The target is a Hedgehog/Intein (Hint) domain-containing protein from Pseudomonadota, possibly just one domain of it, and its sequence is: MFAQGDLLIERVADIEPSGTVLAPDATGACVLAEGELTGHRHAIYDRVTMFRDDSLAREIPTGLYVGHVKVEGGSALIHHQEHAPISLTEGTYRVRRQRELEPRDAVLVSD

The binder is a nanobody, a single antibody domain that reaches its target mainly through three loops, CDR1, CDR2 and CDR3, and we start from: QVQLQESGGGLVQPGGSLRLSCAASGTIFGLDVLGWYRQAPGKERELVASINSRGYARYAESVEGRFTISRDNVKNTLYLQMNSLKPEDTAMYYCRDIIYESWGQGTQVTVSS

Predicted complex (target, then binder):
């Protein structure tokens, strides 16, 4: 189990990519999440396959499921401009957001 | 802050070779993903090749098989070996820290036909 900012990354059983395979962008990045205001992003610049298959999301709420990453050929780093990199070993990982506070969530008062 | 300084540009004949170098320094988390971009007159900058600190490299289709990107992680130096040069390779070549989006000043490559 790894965390980088609002991302949670969990190693799961090794599986073949399924559903929608997400290609790297023009910089070669597999982007896991991007901040709308800053453009800062959680991204991988290693040999990985990113895919999204909702049937593999399990109990994760639909809006929080990001997808899966298959790491091949050693290790991969998750980069973010504001956080230390996370190193993932070879394997398959399920990626989710933790919980974003929306404007309405900010009015909920805890005891 | 990343500082980048390119060298090795020049004038060559078609079919010739050049090797570009980029001295790189700085950053909080190291210099993990470096790349070469180029810009021909009247065109946008385009990625030529990139490489991470673990040796994973990617190439634009237009240069694959002719150019080789490499790096020296001890000296923090990025290289681009350019072989079988063509007139369409004529451009200003820039070194970039892809994570932190820093650019060098550029070095001119001119392939005369």
């Amino acid at each position: 189990m790894f965390a980088q900012g609002d991302l949670l990354i969990e190693r799961v059983a090794d599986i073949e990519p399924s559903g929608t395979v997400l290609a790297p962008d023009a910089t070669g990045a597999c982007v896991l999440a991007e901040g709308e205001l800053t453009g800062h992003r959680h991204a991988i610049y290693d040999r990985v396959t990113m895919f999204r298959d909702d049937s593999l999301a399990r109990e994760i709420p639909t809006g929080l499921y990001v997808g899966h990453v298959k790491v091949e050929g050693g290790s991969a780093l998750i980069h973010h401009q504001e956080h230390a990199p996370i190193s993932l070993t070879e394997g398959t990982y399920r990626v989710r957001r933790q919980r974003e506070l929306e404007p309405r969530d900010a009015v909920l008062v805890s005891d | 802050q990343v500082q980048l300084q390119e060298s090795g540009g020049g004038l060559v004949q078609p079919g010739g070779s050049l090797r570009l170098s980029c001295a790189a320094s700085g950053t909080i988390f190291g210099l993990d993903v470096l790349g070469w971009y180029r810009q021909a007159p009247g065109k946008e900058r385009e990625l030529v090749a990139s490489i991470n600190s673990r040796g994973y490299a990617r190439y634009a289709e237009s240069v694959e098989g002719r150019f080789t990107i490499s790096r020296d992680n001890v000296k923090n130096t990025l290289y681009l070996q350019m072989n079988s040069l063509k007139p369409e390779d004529t451009a200003m070549y820039y070194c970039r820290d892809i994570i932190y989006e820093s650019w060098g000043q550029g070095t001119q490559v001119t392939v005369s036909s």

Residues are numbered straight along each chain, not by an antibody scheme. Everything I describe, structures and outcomes alike, is computed by a structure prediction model; none of it has been tested at the bench.

Now the site. In the starting model, CDR2 does much of the work. The binder's Asn52 and Arg54 both hold the target's Asp46, Asn52 by a hydrogen bond and Arg54 by a salt bridge. Tyr56 lies over the target's Tyr45, Asp46 and Arg47, and Arg58 rests on Pro24 and Gly28. From CDR1, Asp32 hydrogen-bonds to the target's His79, Val33 touches Tyr45, and Phe29 reaches the stretch from His83 to Pro85. From CDR3, Ile98 and Ile99 cover Tyr45, the backbone of Ile99 hydrogen-bonds to Gln81, and Tyr100 sits against Gln81. So the surface is mixed: an aromatic ring, charges of both signs, and some exposed backbone.

Each trial edits the best design so far, which I call the incumbent.

## Trial 1: positions 54, 56 and 96

The edits are arginine 54 to isoleucine, tyrosine 56 to leucine and arginine 96 to asparagine. In the incumbent, Arg54 pairs with the target's Asp46 and touches Leu77, Tyr56 covers Tyr45, Asp46 and Arg47, and Arg96, in CDR3, has no steady contact.

The variant is expected to be a much weaker binder, and the incumbent stays. The model finds no pose it can trust, so there are no new contacts to read. A likely factor is that isoleucine carries no charge to pair with Asp46, but the three edits can't be separated.

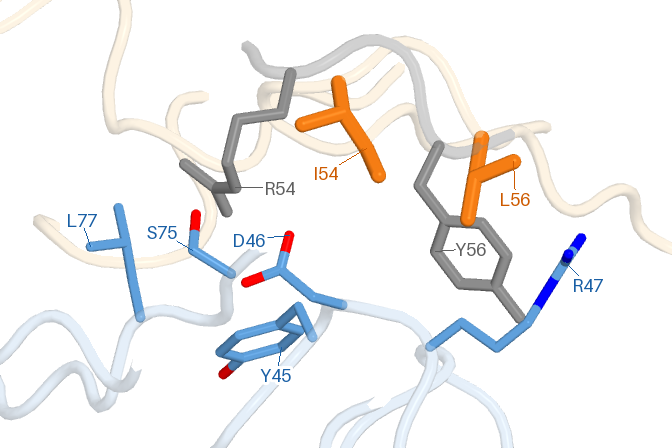
Arginine 54 to isoleucine and tyrosine 56 to leucine, with the old side chains in gray, the new ones in orange, and the target's Tyr45, Asp46, Arg47, Ser75 and Leu77 in blue. The close-ups each come from a single predicted structure, whose polar contacts are dashed; the text follows the consensus of the predictions, so the two can differ.

## Trial 2: position 100

One edit in CDR3: tyrosine 100 to aspartate. The tyrosine rests against the target's Gln81.

This one is expected to be a weaker binder, so the incumbent stays. Asp100 has no steady contact with the target. Probably the small, charged side chain can't replace the surface that the aromatic ring offered Gln81.

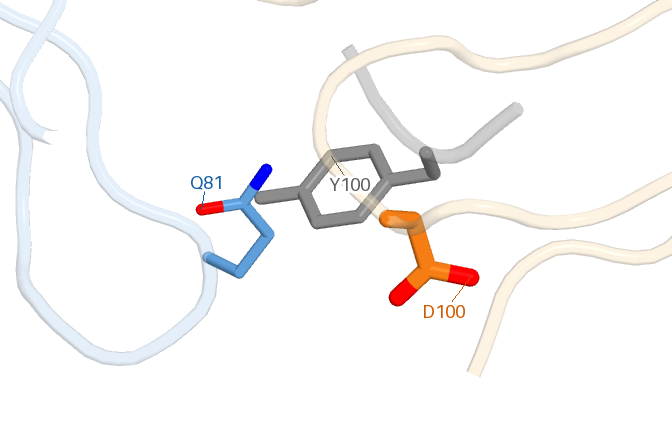
Tyrosine 100 to aspartate, beside the target's Gln81.

## Trial 3: position 52

In CDR2, asparagine 52 becomes serine. The asparagine hydrogen-bonds to the target's Asp46 and to the backbone of Tyr45.

Predicted binding is about the same, and the incumbent is kept. Ser52 still hydrogen-bonds to Asp46 and lies against Tyr45 and Asp46. Around it, contacts trade places: the binder's Asp32 lets go of His79 while Val33 moves onto it, and Arg54 gives up its salt bridge with Asp46 for packing there and a hydrogen bond to Ser75. Serine is small but still polar, which may be why the swap costs so little.

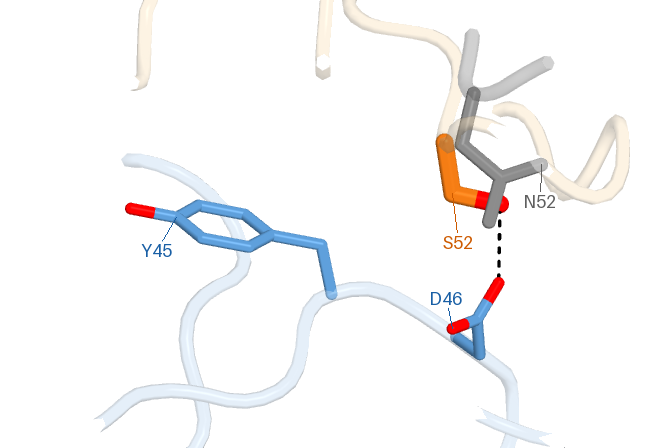
Asparagine 52 to serine, with the target's Tyr45 and Asp46.

## Trial 4: position 56

Next, tyrosine 56 to tryptophan, in CDR2, where the tyrosine covers the target's Tyr45, Asp46 and Arg47.

No real change is expected in binding, and the incumbent remains. Trp56 covers the same three residues. One large aromatic side chain seems able to stand in for another here.

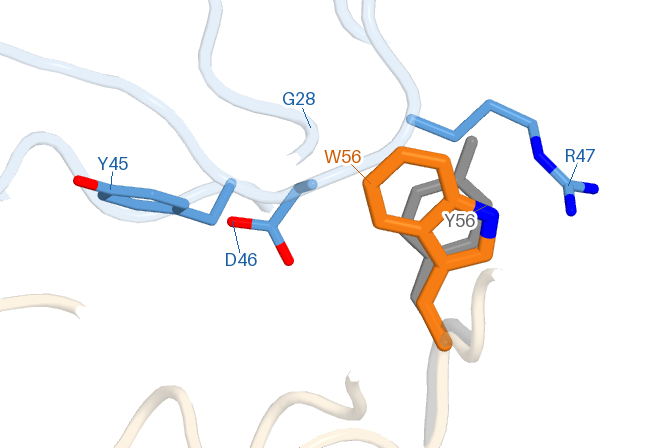
Tyrosine 56 to tryptophan, with the target's Gly28, Tyr45, Asp46 and Arg47.

## Trial 5: positions 54, 96 and 100

Three edits: arginine 54 to glutamate, arginine 96 to valine and tyrosine 100 to asparagine. Arg54 has its salt bridge with the target's Asp46, Tyr100 has Gln81, and Arg96 has nothing steady.

The result is expected to be a much weaker binder, and the incumbent stays. Again no reliable pose emerges. Glutamate would put a negative charge near the negative Asp46, a plausible source of trouble, though the other two edits may share the blame.

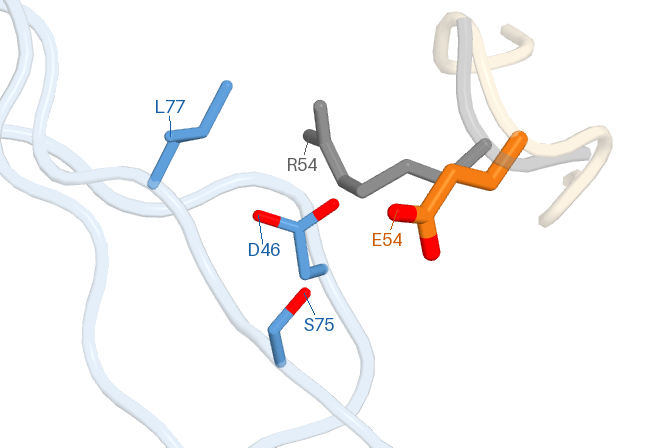
Arginine 54 to glutamate, with the target's Asp46, Ser75 and Leu77.

## Trial 6: position 58

At the far end of CDR2, arginine 58 becomes asparagine. The arginine lies on the target's Pro24 and Gly28 and makes no hydrogen bond there.

This variant is expected to be a stronger binder, and it becomes the new incumbent. Asn58 hydrogen-bonds to the backbone of the target's Ala26 and still touches Gly28. Nearby, the binder's Ser50 gains a hydrogen bond to the backbone of Thr27. A short polar side chain probably suits this stretch of exposed backbone better than a long charged one.

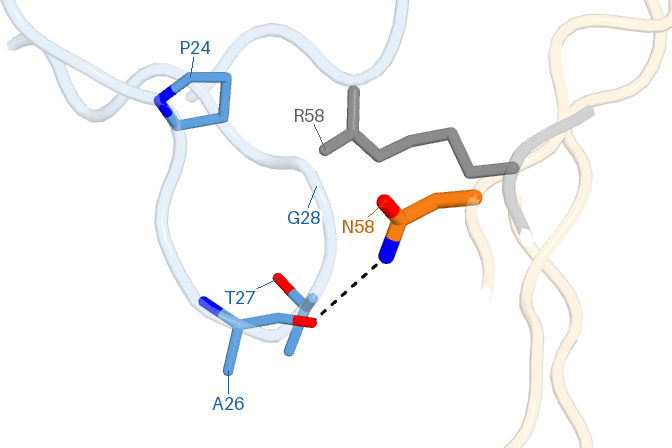
Arginine 58 to asparagine, with the target's Pro24, Ala26, Thr27 and Gly28.

## Trial 7: positions 52, 99 and 100

On the Asn58 design, three edits: asparagine 52 to serine, isoleucine 99 to valine and tyrosine 100 to aspartate. Asn52 bonds to the target's Asp46 and the backbone of Tyr45, Ile99 packs against Tyr45 and His79 with its backbone bonded to Gln81, and Tyr100 now only grazes Gln81.

It is expected to be a weaker binder; the incumbent holds. Ser52 keeps Asp46, Val99 touches His79 and Gln81 but loses Tyr45 and the backbone bond, and Asp100 touches nothing steadily. Aspartate 100 is a reasonable suspect, since it also did worse alone, but this trial doesn't isolate it.

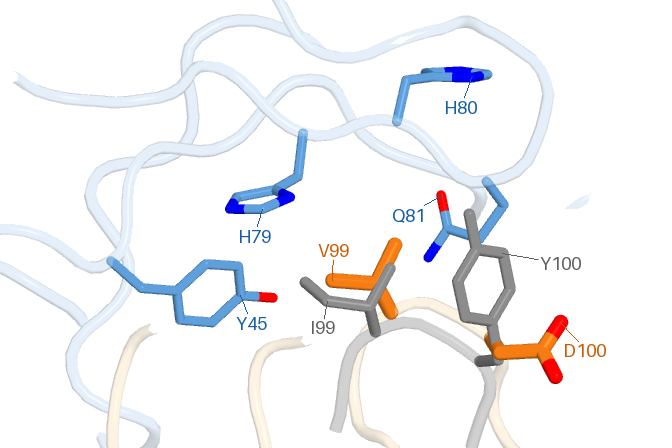
Isoleucine 99 to valine and tyrosine 100 to aspartate, with the target's Tyr45, His79, His80 and Gln81.

## Trial 8: position 30

A single edit in CDR1: glycine 30 to serine. The glycine has no steady contact with the target.

The variant is expected to be a much weaker binder, and the incumbent stays. Ser30 touches nothing steadily either. Elsewhere, the binder's Asp32 loses His79 and Arg54 leaves Leu77, while Arg54 gains a hydrogen bond to Ser75 and Leu47 settles on Ala26. These shifts don't explain so large a drop. Glycine allows backbone shapes that serine does not, so the loop itself may be disturbed, but that is a guess.

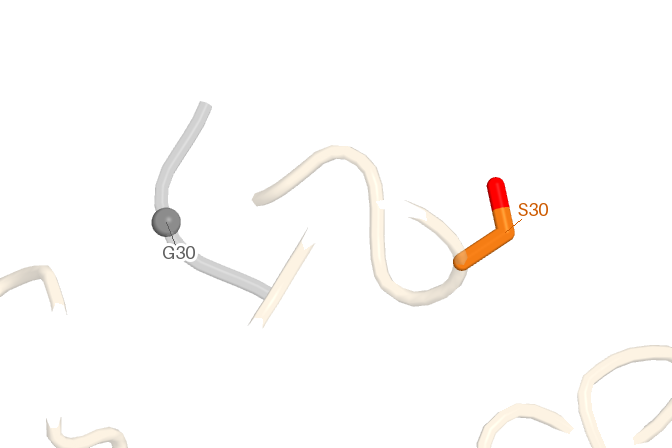
Glycine 30 to serine, with the old binder laid onto the new pose and no target residue close enough to be drawn.

## Trial 9: positions 56, 98 and 100

The edits are tyrosine 56 to histidine, isoleucine 98 to proline and tyrosine 100 to phenylalanine. Tyr56 covers the target's Tyr45, Asp46 and Arg47, Ile98 lies on Tyr45, and Tyr100 brushes Gln81.

Expect a much weaker binder here; the incumbent is unchanged. The model offers no dependable pose. Proline restricts the backbone, right beside the Ile99 backbone that holds Gln81, and that may matter most, though the edits came together.

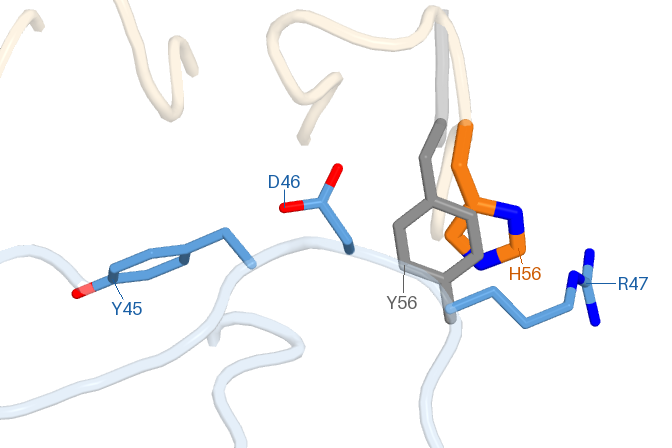
Tyrosine 56 to histidine, with the variant laid onto the earlier design's pose, near the target's Tyr45, Asp46 and Arg47.

## Trial 10: positions 32, 58 and 98

Now aspartate 32 to asparagine, asparagine 58 to leucine and isoleucine 98 to methionine. Asp32 hydrogen-bonds to the target's His79, Asn58 to the backbone of Ala26, and Ile98 packs against Tyr45.

The outcome is expected to be a much weaker binder, and the incumbent stays. Asn32 loses His79, Leu58 merely grazes Thr27 and Gly28, and Met98 moves from Tyr45 to Thr27. The binder's Ser50 also loses its bond to Thr27, and Tyr56 comes away from Tyr45 and Asp46. Leucine can't make the hydrogen bond that Asn58 made, which is likely part of the loss.

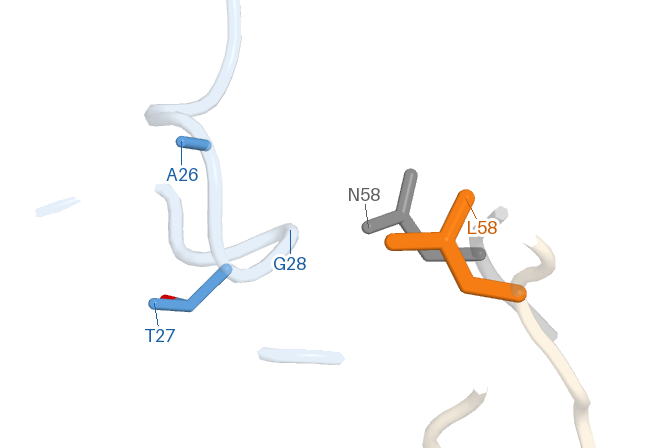
Asparagine 58 to leucine, with the target's Ala26, Thr27 and Gly28.

## Trial 11: position 99

In CDR3, isoleucine 99 to valine, alone this time. The isoleucine packs on the target's Tyr45 and His79, and its backbone bonds to Gln81.

Predicted binding hardly moves, and the incumbent is retained. Val99 keeps all of those contacts. The two side chains are both greasy and close in size, so little seems to be lost.

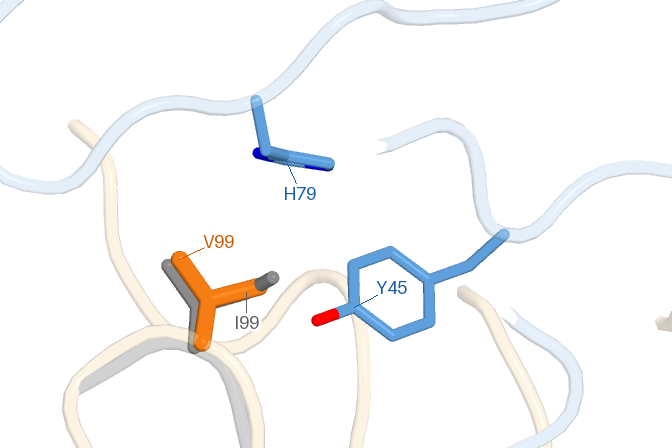
Isoleucine 99 to valine, with the target's Tyr45 and His79.

## Trial 12: position 32

In CDR1, aspartate 32 to leucine. The aspartate hydrogen-bonds to the target's His79 and packs on it.

The edit is expected to give a weaker binder, so the incumbent stays. Leu32 has no steady contact. The binder's Tyr56 also loses Tyr45 and Asp46, and Arg54 shifts from Leu77 to Ser75. Leucine has no polar group to offer His79, the simplest reading of the loss.

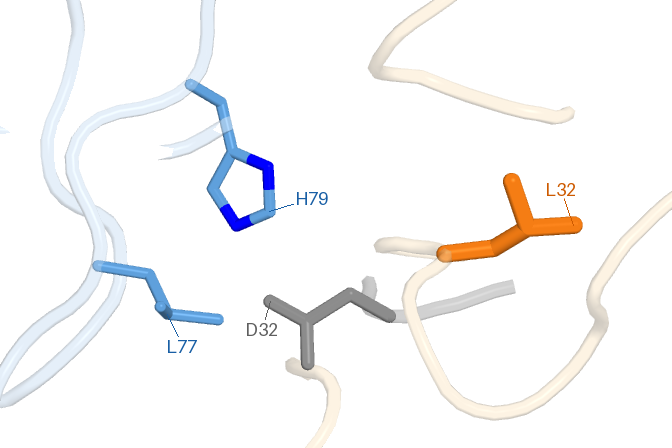
Aspartate 32 to leucine, with the target's Leu77 and His79.

## Trial 13: positions 32, 52 and 57

Aspartate 32 to leucine again, now with asparagine 52 to serine and alanine 57 to proline. Asp32 holds the target's His79, Asn52 holds Asp46 and the backbone of Tyr45, and Ala57, in CDR2, touches nothing steadily.

Together they are expected to make a stronger binder, and this is the new incumbent. Leu32 and Pro57 have no steady contact. Ser52 bonds to Asp46 and packs on Tyr45 and Asp46, the binder's Val33 reaches His79, and Arg54 trades its salt bridge for packing on Asp46 and a hydrogen bond to Ser75. One possible reason is that serine 52 alone already cost Asp32 its hold on His79, leaving leucine less to lose. Proline 57 is never tried alone, so its share is unknown.

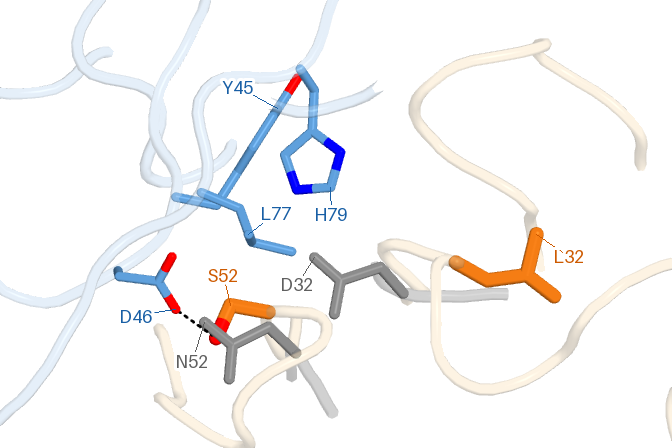
Asparagine 52 to serine and aspartate 32 to leucine, with the target's Tyr45, Asp46, Leu77 and His79.

## Trial 14: positions 53, 56 and 100

On that design come serine 53 to threonine, tyrosine 56 to lysine and tyrosine 100 to tryptophan. Ser53 skims the target's Leu77 and His79, Tyr56 packs on Asp46 and Arg47, and Tyr100 packs on Gln81 and hydrogen-bonds to its backbone.

The prediction is a much weaker binder, and the incumbent stays. No trustworthy pose comes back. Lysine would bring a positive charge close to the target's Arg47, which may contribute, but no single edit can be blamed.

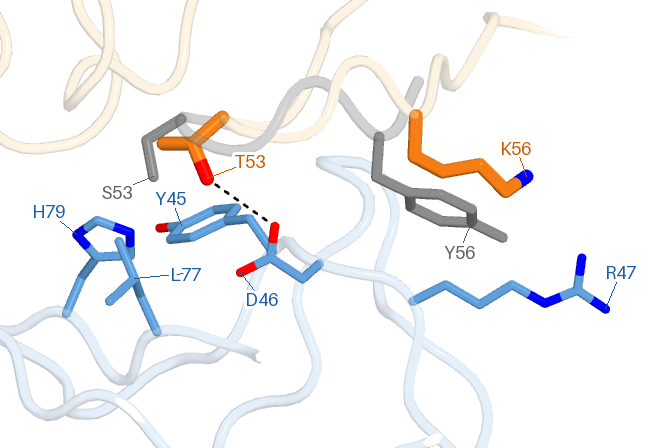
Serine 53 to threonine and tyrosine 56 to lysine, with the target's Tyr45, Asp46, Arg47, Leu77 and His79.

## Trial 15: position 56

Tyrosine 56 to tryptophan returns, on the newer background. The tyrosine packs on the target's Asp46 and Arg47.

Once more, binding is expected to stay level, and the incumbent is kept. Trp56 packs on the same two residues, although the binder's Tyr100 loses its hydrogen bond to the Gln81 backbone. As before, a broad aromatic side chain appears to be enough.

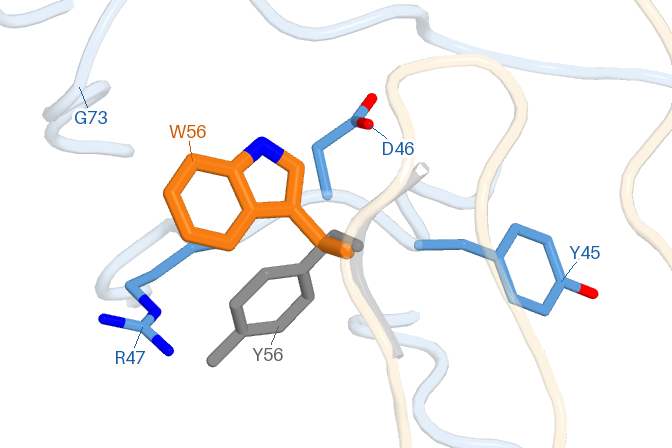
Tyrosine 56 to tryptophan, with the target's Tyr45, Asp46, Arg47 and Gly73.

## Trial 16: positions 52, 54 and 98

The edits are serine 52 to glycine, arginine 54 to lysine and isoleucine 98 to histidine. Ser52 bonds to the target's Asp46, Arg54 bonds to Ser75 and packs on Asp46, and Ile98 packs on Tyr45.

A much weaker binder is expected, and the incumbent stays. Gly52 only skims Tyr45 and Asp46. Lys54 packs on Asp46, Ser75 and Leu77, and its backbone bonds to Asp46, but the bond to Ser75 is gone. His98 turns to Thr27, and the binder's Ile99 loses Tyr45 and Gln81. Glycine has no side chain to bond with Asp46, one probable cause among several.

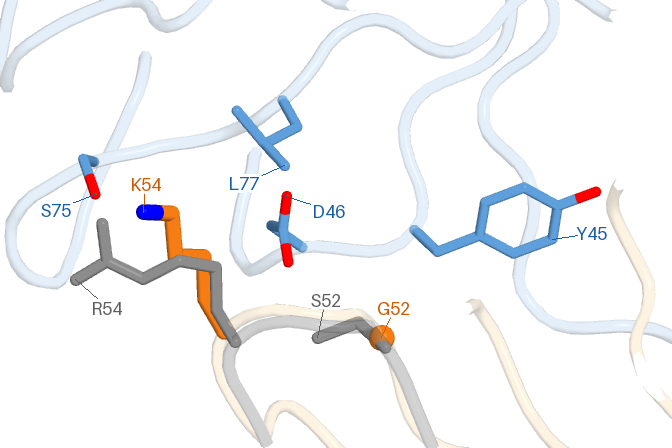
Arginine 54 to lysine and serine 52 to glycine, with the target's Tyr45, Asp46, Ser75 and Leu77.

## Trial 17: positions 52, 53 and 56

Here serine 52 goes back to asparagine, with serine 53 to threonine and tyrosine 56 to arginine. Ser52 bonds to the target's Asp46, Ser53 skims Leu77 and His79, and Tyr56 packs on Asp46 and Arg47.

This too is expected to be a much weaker binder, so the incumbent stands. Asn52 recovers its bonds to Asp46 and the Tyr45 backbone, and Thr53 skims as serine did. Arg56, however, sits close to the target's Arg47, and the binder's Val33 loses His79. Two positive charges side by side should repel, a likely part of the drop.

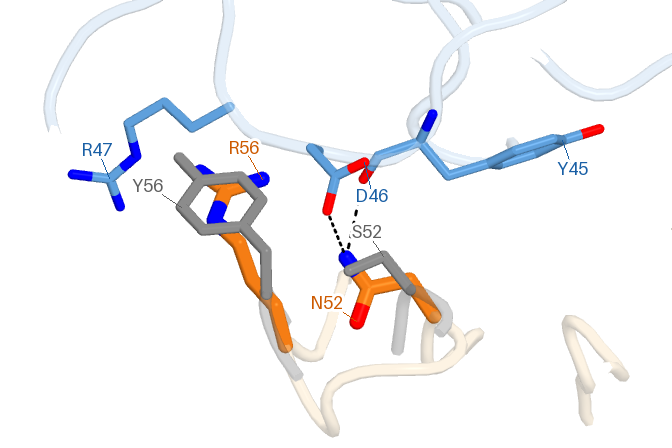
Tyrosine 56 to arginine and serine 52 to asparagine, with the target's Tyr45, Asp46 and Arg47.

## Where the design ends up

The best design is the incumbent from trial 13, which carries leucine 32, serine 52, proline 57 and asparagine 58. It is expected to be a much stronger binder than the start, with moderate confidence in its modelled interface, and it reads: QVQLQESGGGLVQPGGSLRLSCAASGTIFGLLVLGWYRQAPGKERELVASISSRGYPNYAESVEGRFTISRDNVKNTLYLQMNSLKPEDTAMYYCRDIIYESWGQGTQVTVSS

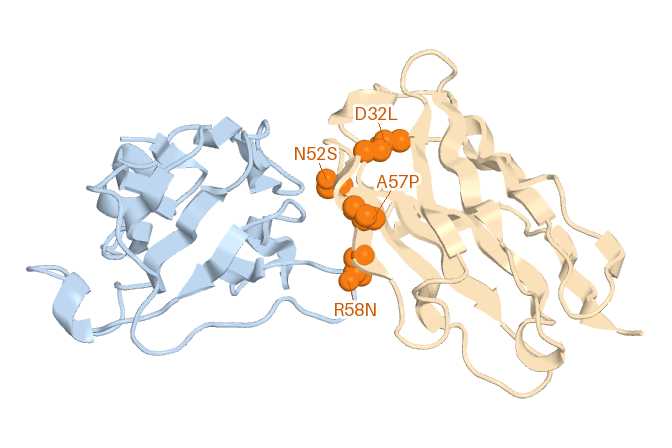
The whole final complex, with the target in pale blue, the binder in pale orange, and the side chains that differ from the start as orange spheres.

## What this target wants

The predictions favor a CDR2 that matches the target's polar patches. At 58, a short polar side chain that can bond to the Ala26 backbone is the clearest gain; long arginine does less well, and leucine appears only in a poor combination. At 56, keep a large aromatic: tyrosine and tryptophan look equal, while leucine, histidine, lysine and arginine all sit in failed combinations, and positive charge beside Arg47 is best avoided. At 52, serine or asparagine can hold Asp46; glycine can't, though it was tried only in company. At 54, arginine is the safe choice, since isoleucine, glutamate and lysine all came with large losses, never alone.

In CDR3, the predictions favor a greasy side chain at 99, isoleucine or valine, over Tyr45 and His79. Keep isoleucine at 98, where every replacement tried fell in a failed group, and tyrosine at 100, where aspartate alone does worse.

In CDR1, leave glycine 30 alone, even though it touches nothing. Position 32 depends on its surroundings: leucine hurts by itself, yet belongs to the best design alongside serine 52 and proline 57. That is a good reason to judge an edit in its background, and to test proline 57 alone before crediting it.